A binder at this site on the Penicillium cyanovirin-N domain-containing protein had to cover hydrophobic side chains while satisfying the acidic and backbone groups among them. Burying the former is favorable, but burying the latter without partners carries a cost. The structures were predicted, and every effect on binding came from a computed assessment of the interface rather than an experiment.

Target: MYFNESACDFQLVQDSGGTTLKAICNNEEGAGVSSDILLDEYIGNLDGSFQWGGVNFSKDARNTRLTTEGPNHQVILHSELKNLSGDYVGDHLDLSPYITNTNGTLHFAHEDP

Starting antibody Fv: VH: QVQLVQSGAEVKKPGSSVKVSCKASGGSLRHHIVSWVRQAPGQGLEWMGWIFQSNGVTNYAQKFQGRVIITADESSNTAYMELNSLKSEDTAVYYCAKEFVFPPPIPGGPRIVVLDIWGQGTMVTVSS VL: DIVLTQTPLSLPVSLGDQASISCRSSQSLVVSGGINFLHWYLQKPGQSPKLLIYKASNRASGVPDRFSGSGSGTDFTLKISRVEAEDLGVYFCSQSNFDLPITFGAGTKLELK

Co-folded model of the target and the binder:
Amino acid sequence: MYFNESACDFQLVQDSGGTTLKAICNNEEGAGVSSDILLDEYIGNLDGSFQWGGVNFSKDARNTRLTTEGPNHQVILHSELKNLSGDYVGDHLDLSPYITNTNGTLHFAHEDP
Amino acid sequence: QVQLVQSGAEVKKPGSSVKVSCKASGGSLRHHIVSWVRQAPGQGLEWMGWIFQSNGVTNYAQKFQGRVIITADESSNTAYMELNSLKSEDTAVYYCAKEFVFPPPIPGGPRIVVLDIWGQGTMVTVSS
Amino acid sequence: DIVLTQTPLSLPVSLGDQASISCRSSQSLVVSGGINFLHWYLQKPGQSPKLLIYKASNRASGVPDRFSGSGSGTDFTLKISRVEAEDLGVYFCSQSNFDLPITFGAGTKLELK
Repeated sequence: MYFNESACDFQLVQDSGGTTLKAICNNEEGAGVSSDILLDEYIGNLDGSFQWGGVNFSKDARNTRLTTEGPNHQVILHSELKNLSGDYVGDHLDLSPYITNTNGTLHFAHEDP
Repeated sequence: QVQLVQSGAEVKKPGSSVKVSCKASGGSLRHHIVSWVRQAPGQGLEWMGWIFQSNGVTNYAQKFQGRVIITADESSNTAYMELNSLKSEDTAVYYCAKEFVFPPPIPGGPRIVVLDIWGQGTMVTVSS
Repeated sequence: DIVLTQTPLSLPVSLGDQASISCRSSQSLVVSGGINFLHWYLQKPGQSPKLLIYKASNRASGVPDRFSGSGSGTDFTLKISRVEAEDLGVYFCSQSNFDLPITFGAGTKLELK
């Protein structure tokens, strides 16, 4: 189940360790609990574009922000990412299929291959 | 679930080129790597290269450098592999496959990948 | 490039037999944390390869528990505790991480006696 269907109040917190997504997530008891997940652990920058399964996209990023878009309230990560030429190029990544809420805790969605 | 559907079989003459398509359905290839692997009849698997679907960055196996061109059309969710200057030893089934990437075991460590979803293969026969 | 050497190249069996396939790597495949980037694929007759075992010992989704992988560093083994007709085909070991060319063993054909 995608996290945007069971979580709200999405925020980004940026520090020297990277970009953290925070949300209020429903648990199995129906209560909202705070959870966070460090996006830099699984999102990288390959030549100016978000790479799923990479690391540390924040190192060469600027203007990183979230939007909630579309009728399904998809949670979209936006950033300007430095490419190999040194130019910052805008990109976006729909986080909805890549993050899950399991009993109030955010996880990167990875199905066993 | 993502599925990869490849273009149909082709018969080619030596010296010509072939371009095989690989269209994804059930999910976007954007932000992912697609690899191309071939298999000559009765032989093993041989990696040819990969493409990052978002921006077209490629990495080719040394054996194919200069003859292979891997491209992506993000709007159609399709990857392409073109092999030029065909020879009879290029007769093979050509596969596309999507990478599955695991969380790195430690920050900054090597990223472990597997080829989890494969196209059905495209037979390319090169004969006079 | 990392060279993977499989033995045997052909493995005739009767149904119900135990089967064992070896893969030896020219370089160590272990990374920090004890994780090996060695994988096994099965290609059944007339089909595309399918992932069978990943990271040396983990079964992919839908793979029966009669399949097991073991080994670390340079020496790896795939075992089938009781061969069934659907297990016939060619088994390939493979190493892959993002920064290296993907390589495959030559394959082991599991076939009826």

Residues were numbered sequentially along each chain, not by an antibody scheme.

The first candidate, heavy-chain Val57Phe/Pro103Phe/Arg111Thr with light-chain Ser61Ala, ranked lower than the start. Heavy-chain Phe57 added target Leu46 and Leu84, Phe103 left target Tyr42 for Trp52, Phe108 and His110, and Thr111 bonded to target Gly53 instead of Gln51. Light-chain Ala61 kept its backbone bond. However, heavy-chain His31 lost hydrogen bonds to the target backbone, suggesting that the added bulk shifted the fit.

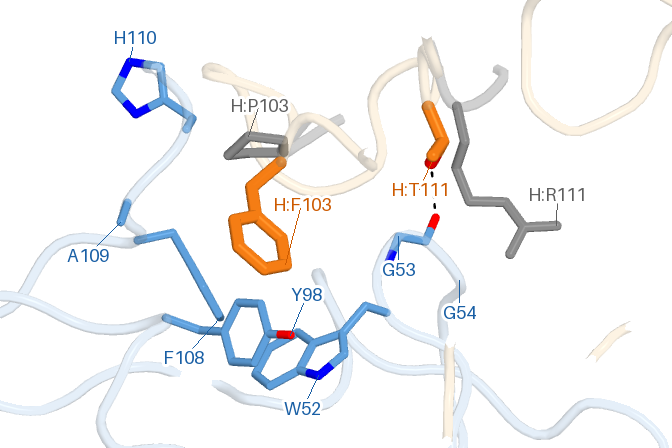
Heavy-chain Pro103Phe/Arg111Thr near target Trp52, Gly53, Phe108 and His110, with the old binder laid onto the new pose, old side chains gray, new ones orange and target residues blue. Dashes in these pictures mark polar contacts in a single prediction; a bond that most other predictions lack is treated as absent in the text.

Heavy-chain Phe52Ile ranked far lower. The phenylalanine had rested against target Leu46, Ser49 and Gln51, and the mutant could not be placed reliably. Isoleucine, which branches next to the backbone, may have fitted this surface poorly.

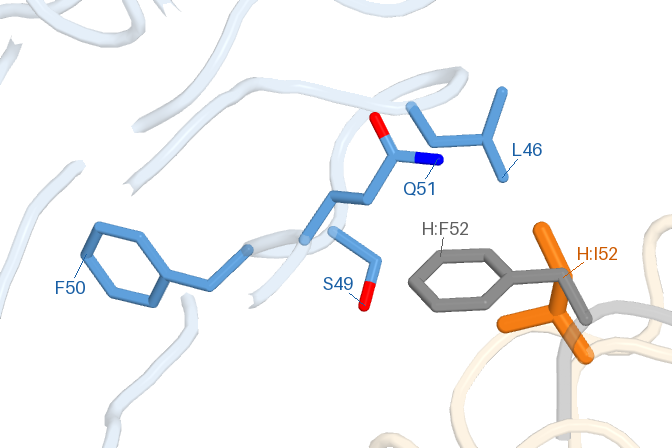
Heavy-chain Phe52Ile beside target Leu46, Ser49 and Gln51.

Combining heavy-chain His32Phe/Phe102Gln with light-chain Tyr54Arg/Phe98Leu gave a much lower rank. Heavy-chain His32 had hydrogen-bonded to target Tyr98, which a phenylalanine ring cannot do, while heavy-chain Phe102 and light-chain Tyr54 had flanked target Pro113. With no dependable structure, the cause remained open.

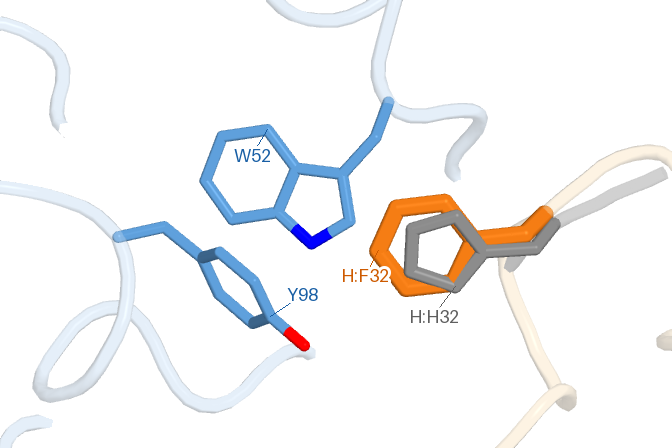
Heavy-chain His32Phe with target Trp52 and Tyr98.

Heavy-chain Arg111Gln ranked higher and became the current lead. Arginine had hydrogen-bonded to target Gln51 and touched Gly54, whereas glutamine bonded to the target's Gly53 backbone. Light-chain Tyr54 also gained a hydrogen bond to target Asp112. A shorter, neutral amide plausibly suited this glycine-rich loop, which offered backbone partners but no countercharge.

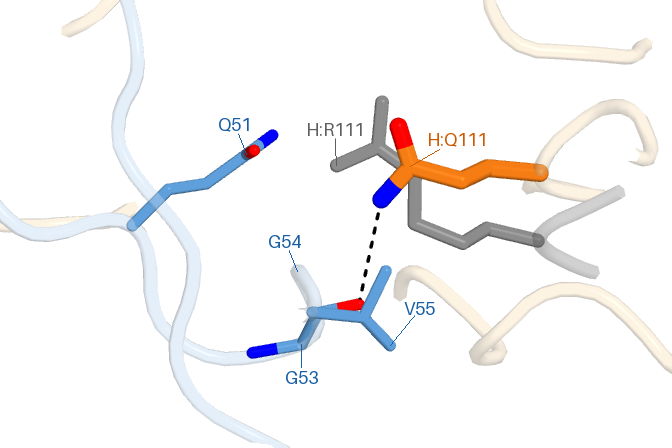
Heavy-chain Arg111Gln near target Gln51, Gly53 and Gly54.

Heavy-chain His31Asn/Phe100Tyr/Phe102Pro/Pro103Ala ranked far below that lead. Heavy-chain His31 had combined backbone hydrogen bonds with packing against target Phe50 and Leu93, both phenylalanines had covered the target's C-terminal tail, and the proline had met target Tyr42 and Val55. Disturbing several patches together may explain why no convincing complex emerged.

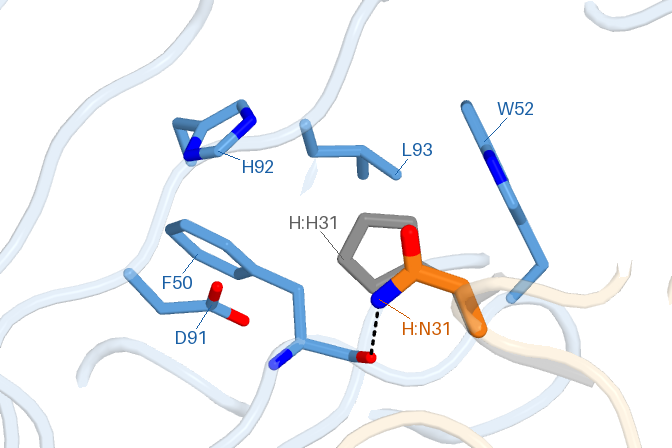
Heavy-chain His31Asn among target Phe50, Trp52, His92 and Leu93.

With heavy-chain Ser28Ala/Arg30His/Pro104Met/Val114Phe, the rank dropped sharply. The arginine had formed a salt bridge with target Asp91, which a shorter, mostly neutral histidine would struggle to keep. Larger residues also replaced those facing target Val55 and Pro113, but the model was too uncertain to show the consequences.

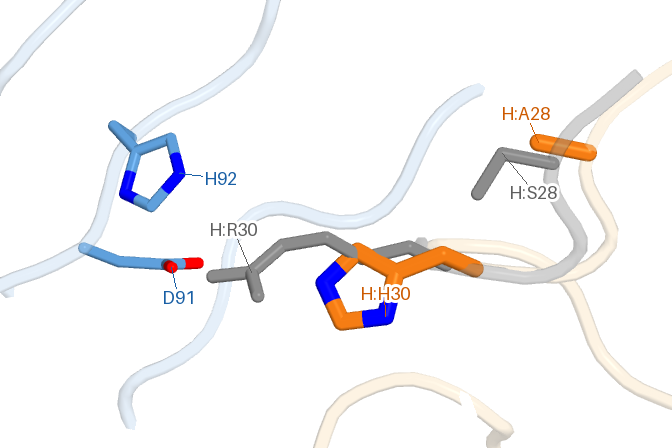
Heavy-chain Ser28Ala/Arg30His with target Asp91 and His92.

Heavy-chain Val57Lys/Val101Leu ranked higher, and both mutations were carried forward. Where valine had only touched target Asp47, heavy-chain Lys57 formed a salt bridge and also lay against target Leu46. Heavy-chain Leu101 kept target Gly53 and reached Gln51. Charge pairing, longer reach or both apparently outweighed the loss of light-chain Tyr54's bond to target Asp112.

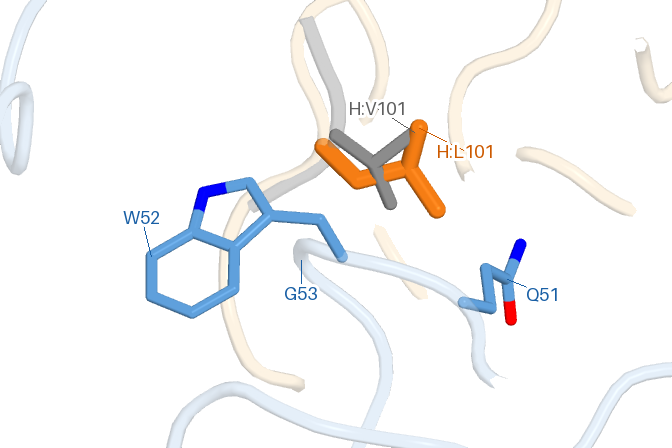
Heavy-chain Val101Leu beside target Gln51, Trp52 and Gly53.

Heavy-chain His32Glu/Phe52Leu/Gln53Pro/Ile106Ser ranked higher again and became the current lead. Heavy-chain Glu32 kept the hydrogen bond to target Tyr98 without histidine's packing, heavy-chain Leu52 touched only target Leu46, and the other mutated positions made no lasting contact. Hydrogen bonds appeared from heavy-chain His31 to target Asp91, heavy-chain Gln111 to target Gln51, and light-chain Tyr54 to target Asp112, while others to target Ser49, Phe50 and Trp52 disappeared. The gain may have reflected this rearrangement, and no single mutation could be credited.

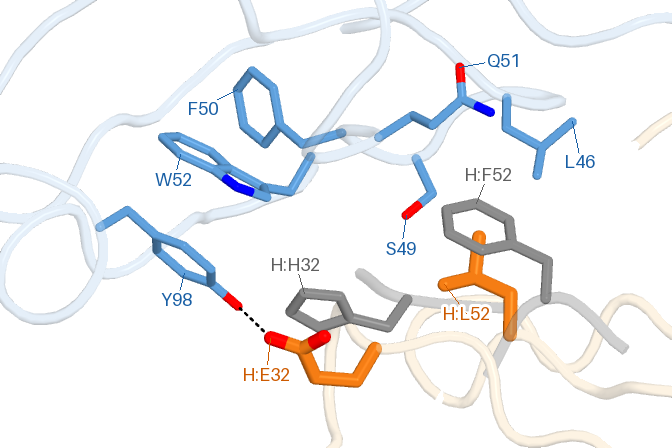
Heavy-chain His32Glu/Phe52Leu with target Leu46, Trp52 and Tyr98.

A candidate carrying heavy-chain Leu52Val/Leu101Arg/Phe102Gly and light-chain Phe98Met ranked much lower. Valine still reached target Leu46, but arginine only grazed target Gln51 and Trp52, glycine gave up target Pro113, and methionine left target Leu46. Thinner packing across the interface was a likely cause.

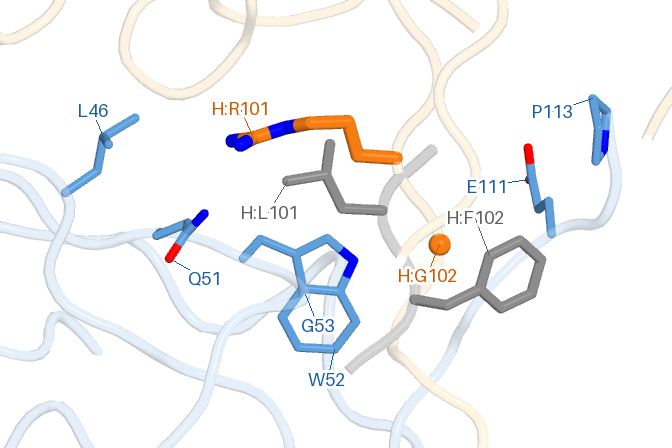
Heavy-chain Leu101Arg/Phe102Gly near target Gln51, Gly53 and Pro113.

Heavy-chain Gly26Ser/Glu32Pro also ranked far lower. Neither glycine nor serine engaged the target steadily, while proline lost the hydrogen bond to target Tyr98 and may have distorted its own loop. Farther away, heavy-chain Asn55 and Lys57 lost contacts with target Leu46.

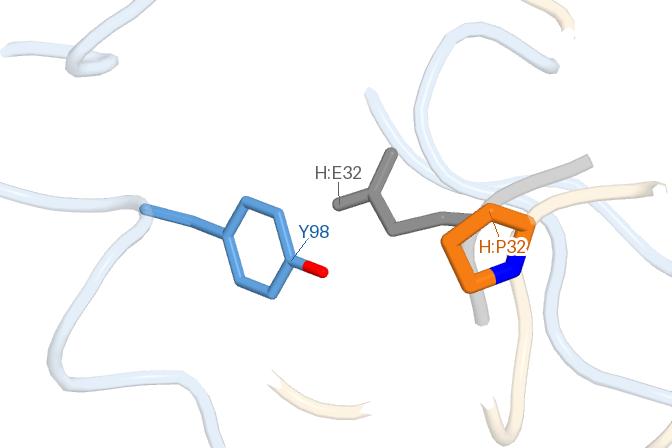
Heavy-chain Glu32Pro with target Tyr98.

On its own, heavy-chain Leu52Ile ranked far below the current lead. Both isomers touched target Leu46, and heavy-chain Lys57 losing contact with that residue hardly explained so large a drop. Since isoleucine had now fared badly in place of both phenylalanine and leucine, branching near the backbone was the likeliest problem.

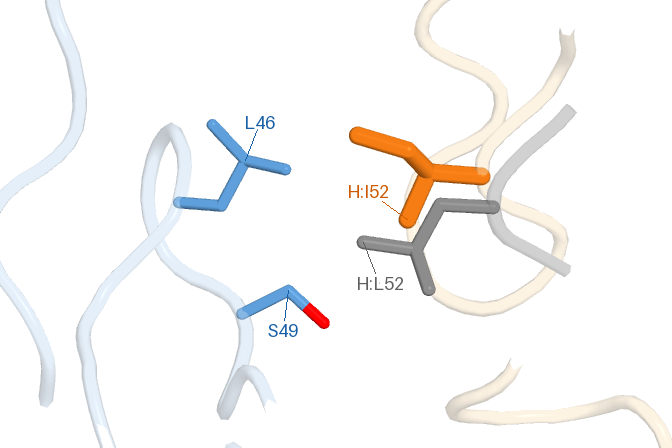
Heavy-chain Leu52Ile beside target Leu46 and Ser49.

Heavy-chain His31Val/Phe102Thr ranked lower. Valine kept target Phe50 and Leu93, added Tyr98 and restored a backbone bond to target Trp52, but lost histidine's hydrogen bonds to target Asp91 and His92. Threonine no longer covered target Pro113. Either loss could have mattered, as could contacts that shifted elsewhere.

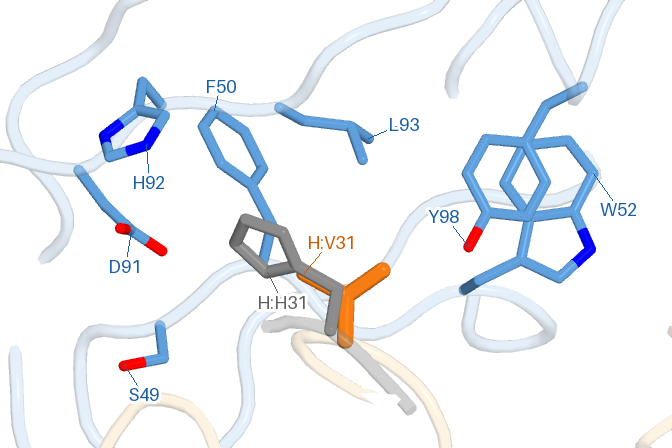
Heavy-chain His31Val among target Phe50, Asp91, His92 and Leu93.

Heavy-chain Pro103Leu with light-chain Phe98Leu left the rank essentially unchanged, and neither was kept. The heavy-chain leucine added target Trp52 and His110, and the loop backbone gained bonds to target Tyr42. These gains were perhaps offset as the light-chain residue left target Leu46 and the bonds to target Asp47 from heavy-chain Lys57 and to target Tyr98 from heavy-chain Glu32 broke.

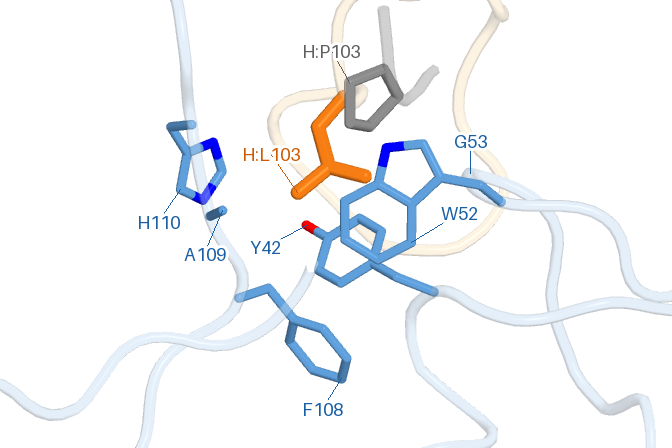
Heavy-chain Pro103Leu near target Tyr42, Trp52 and His110, with the old binder laid onto the new pose.

Heavy-chain Lys57Arg with light-chain Ala60Val ranked about level with the current lead, which stayed in place. Arginine preserved the salt bridge to target Asp47 without touching Leu46, suggesting that either cation could serve. The valine, like alanine, only brushed target Pro113, and light-chain Ser61 lost its backbone bond there.

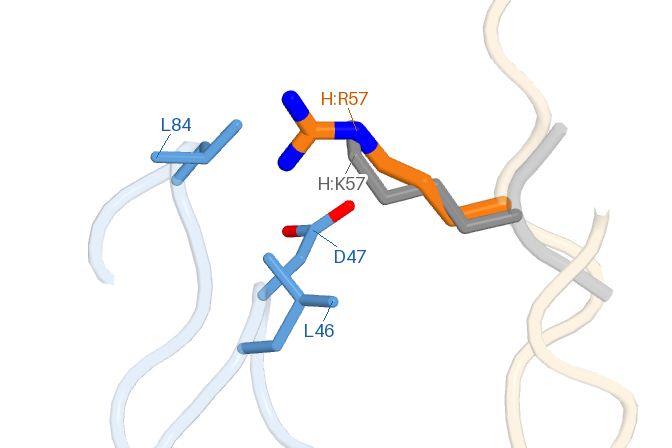
Heavy-chain Lys57Arg with target Leu46, Asp47 and Leu84.

Heavy-chain His31Tyr/Leu52Arg/Leu101His/Gln111Asn ranked far lower. No trustworthy arrangement was found, so any explanation was tentative. Tyrosine may have crowded target Phe50 and Leu93, arginine put a charge where leucine had met target Leu46, and histidine and the shorter asparagine altered both partners of target Gln51 and Gly53.

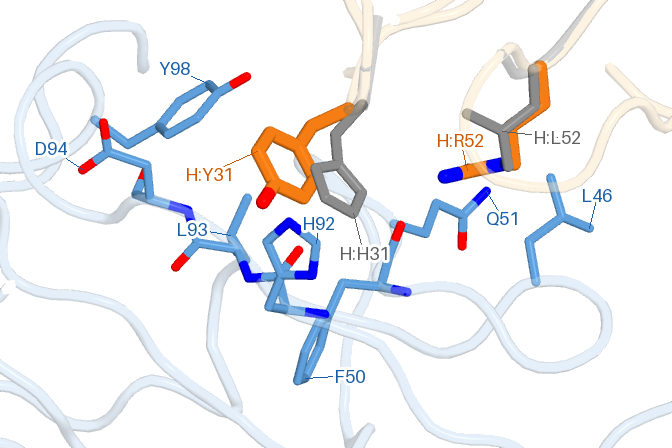
Heavy-chain His31Tyr/Leu52Arg near target Leu46, Phe50 and Leu93, with the variant laid onto the earlier design's pose.

For heavy-chain Phe100Tyr/Pro103Gln/Pro104Val with light-chain Ser61Asp, the rank was much lower. Tyrosine added hydrogen bonds to target His110 and Glu111, glutamine added one to the target's Glu41 backbone, and valine and aspartate kept the old contacts. Heavy-chain Leu101 lost target Gly53, and light-chain Tyr54 lost its bond to target Asp112. The contacts did not clearly explain the drop, though removing two loop-stiffening prolines or placing aspartate near the acidic tail could have contributed.

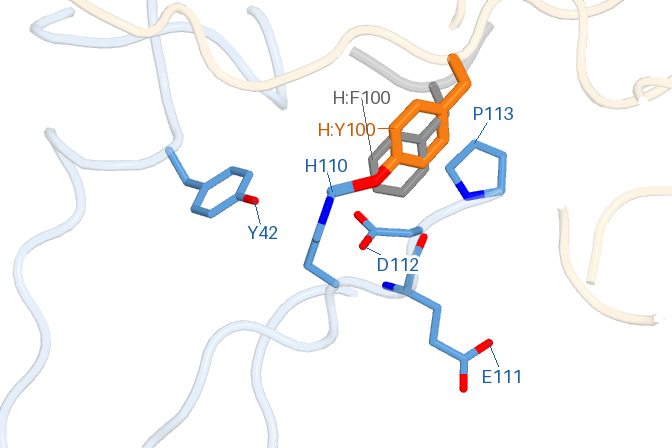
Heavy-chain Phe100Tyr beside target His110, Glu111, Asp112 and Pro113.

The best design overall carried heavy-chain His32Glu/Phe52Leu/Gln53Pro/Val57Lys/Val101Leu/Ile106Ser/Arg111Gln and an unchanged light chain. It ranked far higher than the start, with a confidently predicted interface.

Final Fv: VH: QVQLVQSGAEVKKPGSSVKVSCKASGGSLRHEIVSWVRQAPGQGLEWMGWILPSNGKTNYAQKFQGRVIITADESSNTAYMELNSLKSEDTAVYYCAKEFLFPPPSPGGPQIVVLDIWGQGTMVTVSS VL: DIVLTQTPLSLPVSLGDQASISCRSSQSLVVSGGINFLHWYLQKPGQSPKLLIYKASNRASGVPDRFSGSGSGTDFTLKISRVEAEDLGVYFCSQSNFDLPITFGAGTKLELK

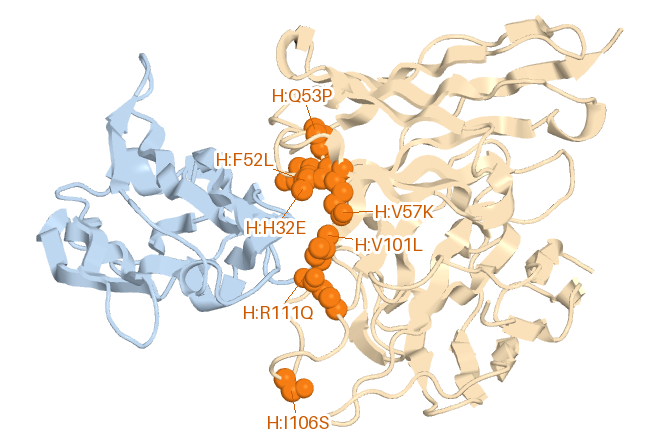
The final complex, with the target pale blue, the binder pale orange and side chains that differ from the start as orange spheres.

Along the target's strands, the predictions favored heavy-chain Arg30 against target Asp91, heavy-chain His31 both packing and hydrogen-bonding, and a polar partner for target Tyr98 at heavy-chain position 32. Around target Leu46 and Asp47, they favored heavy-chain Leu52, backbone bonds from heavy-chain Asn55, and lysine or arginine at heavy-chain position 57. Heavy-chain Leu101 and Gln111 suited target Gln51 and Gly53, with the glutamine the only gain isolated by a single mutation. The target's tail was held by the aromatic rings of heavy-chain Phe100 and Phe102 and light-chain Tyr54.

The clearest thing to avoid was isoleucine at heavy-chain position 52. Less certainly, because the mutations came in groups, the predictions disfavored replacing heavy-chain His31 or Phe102 and putting proline at heavy-chain position 32. Extra contacts did not reliably raise the rank, so the predictions favored side chains that matched the local shape and charge over those that simply touched more of the target.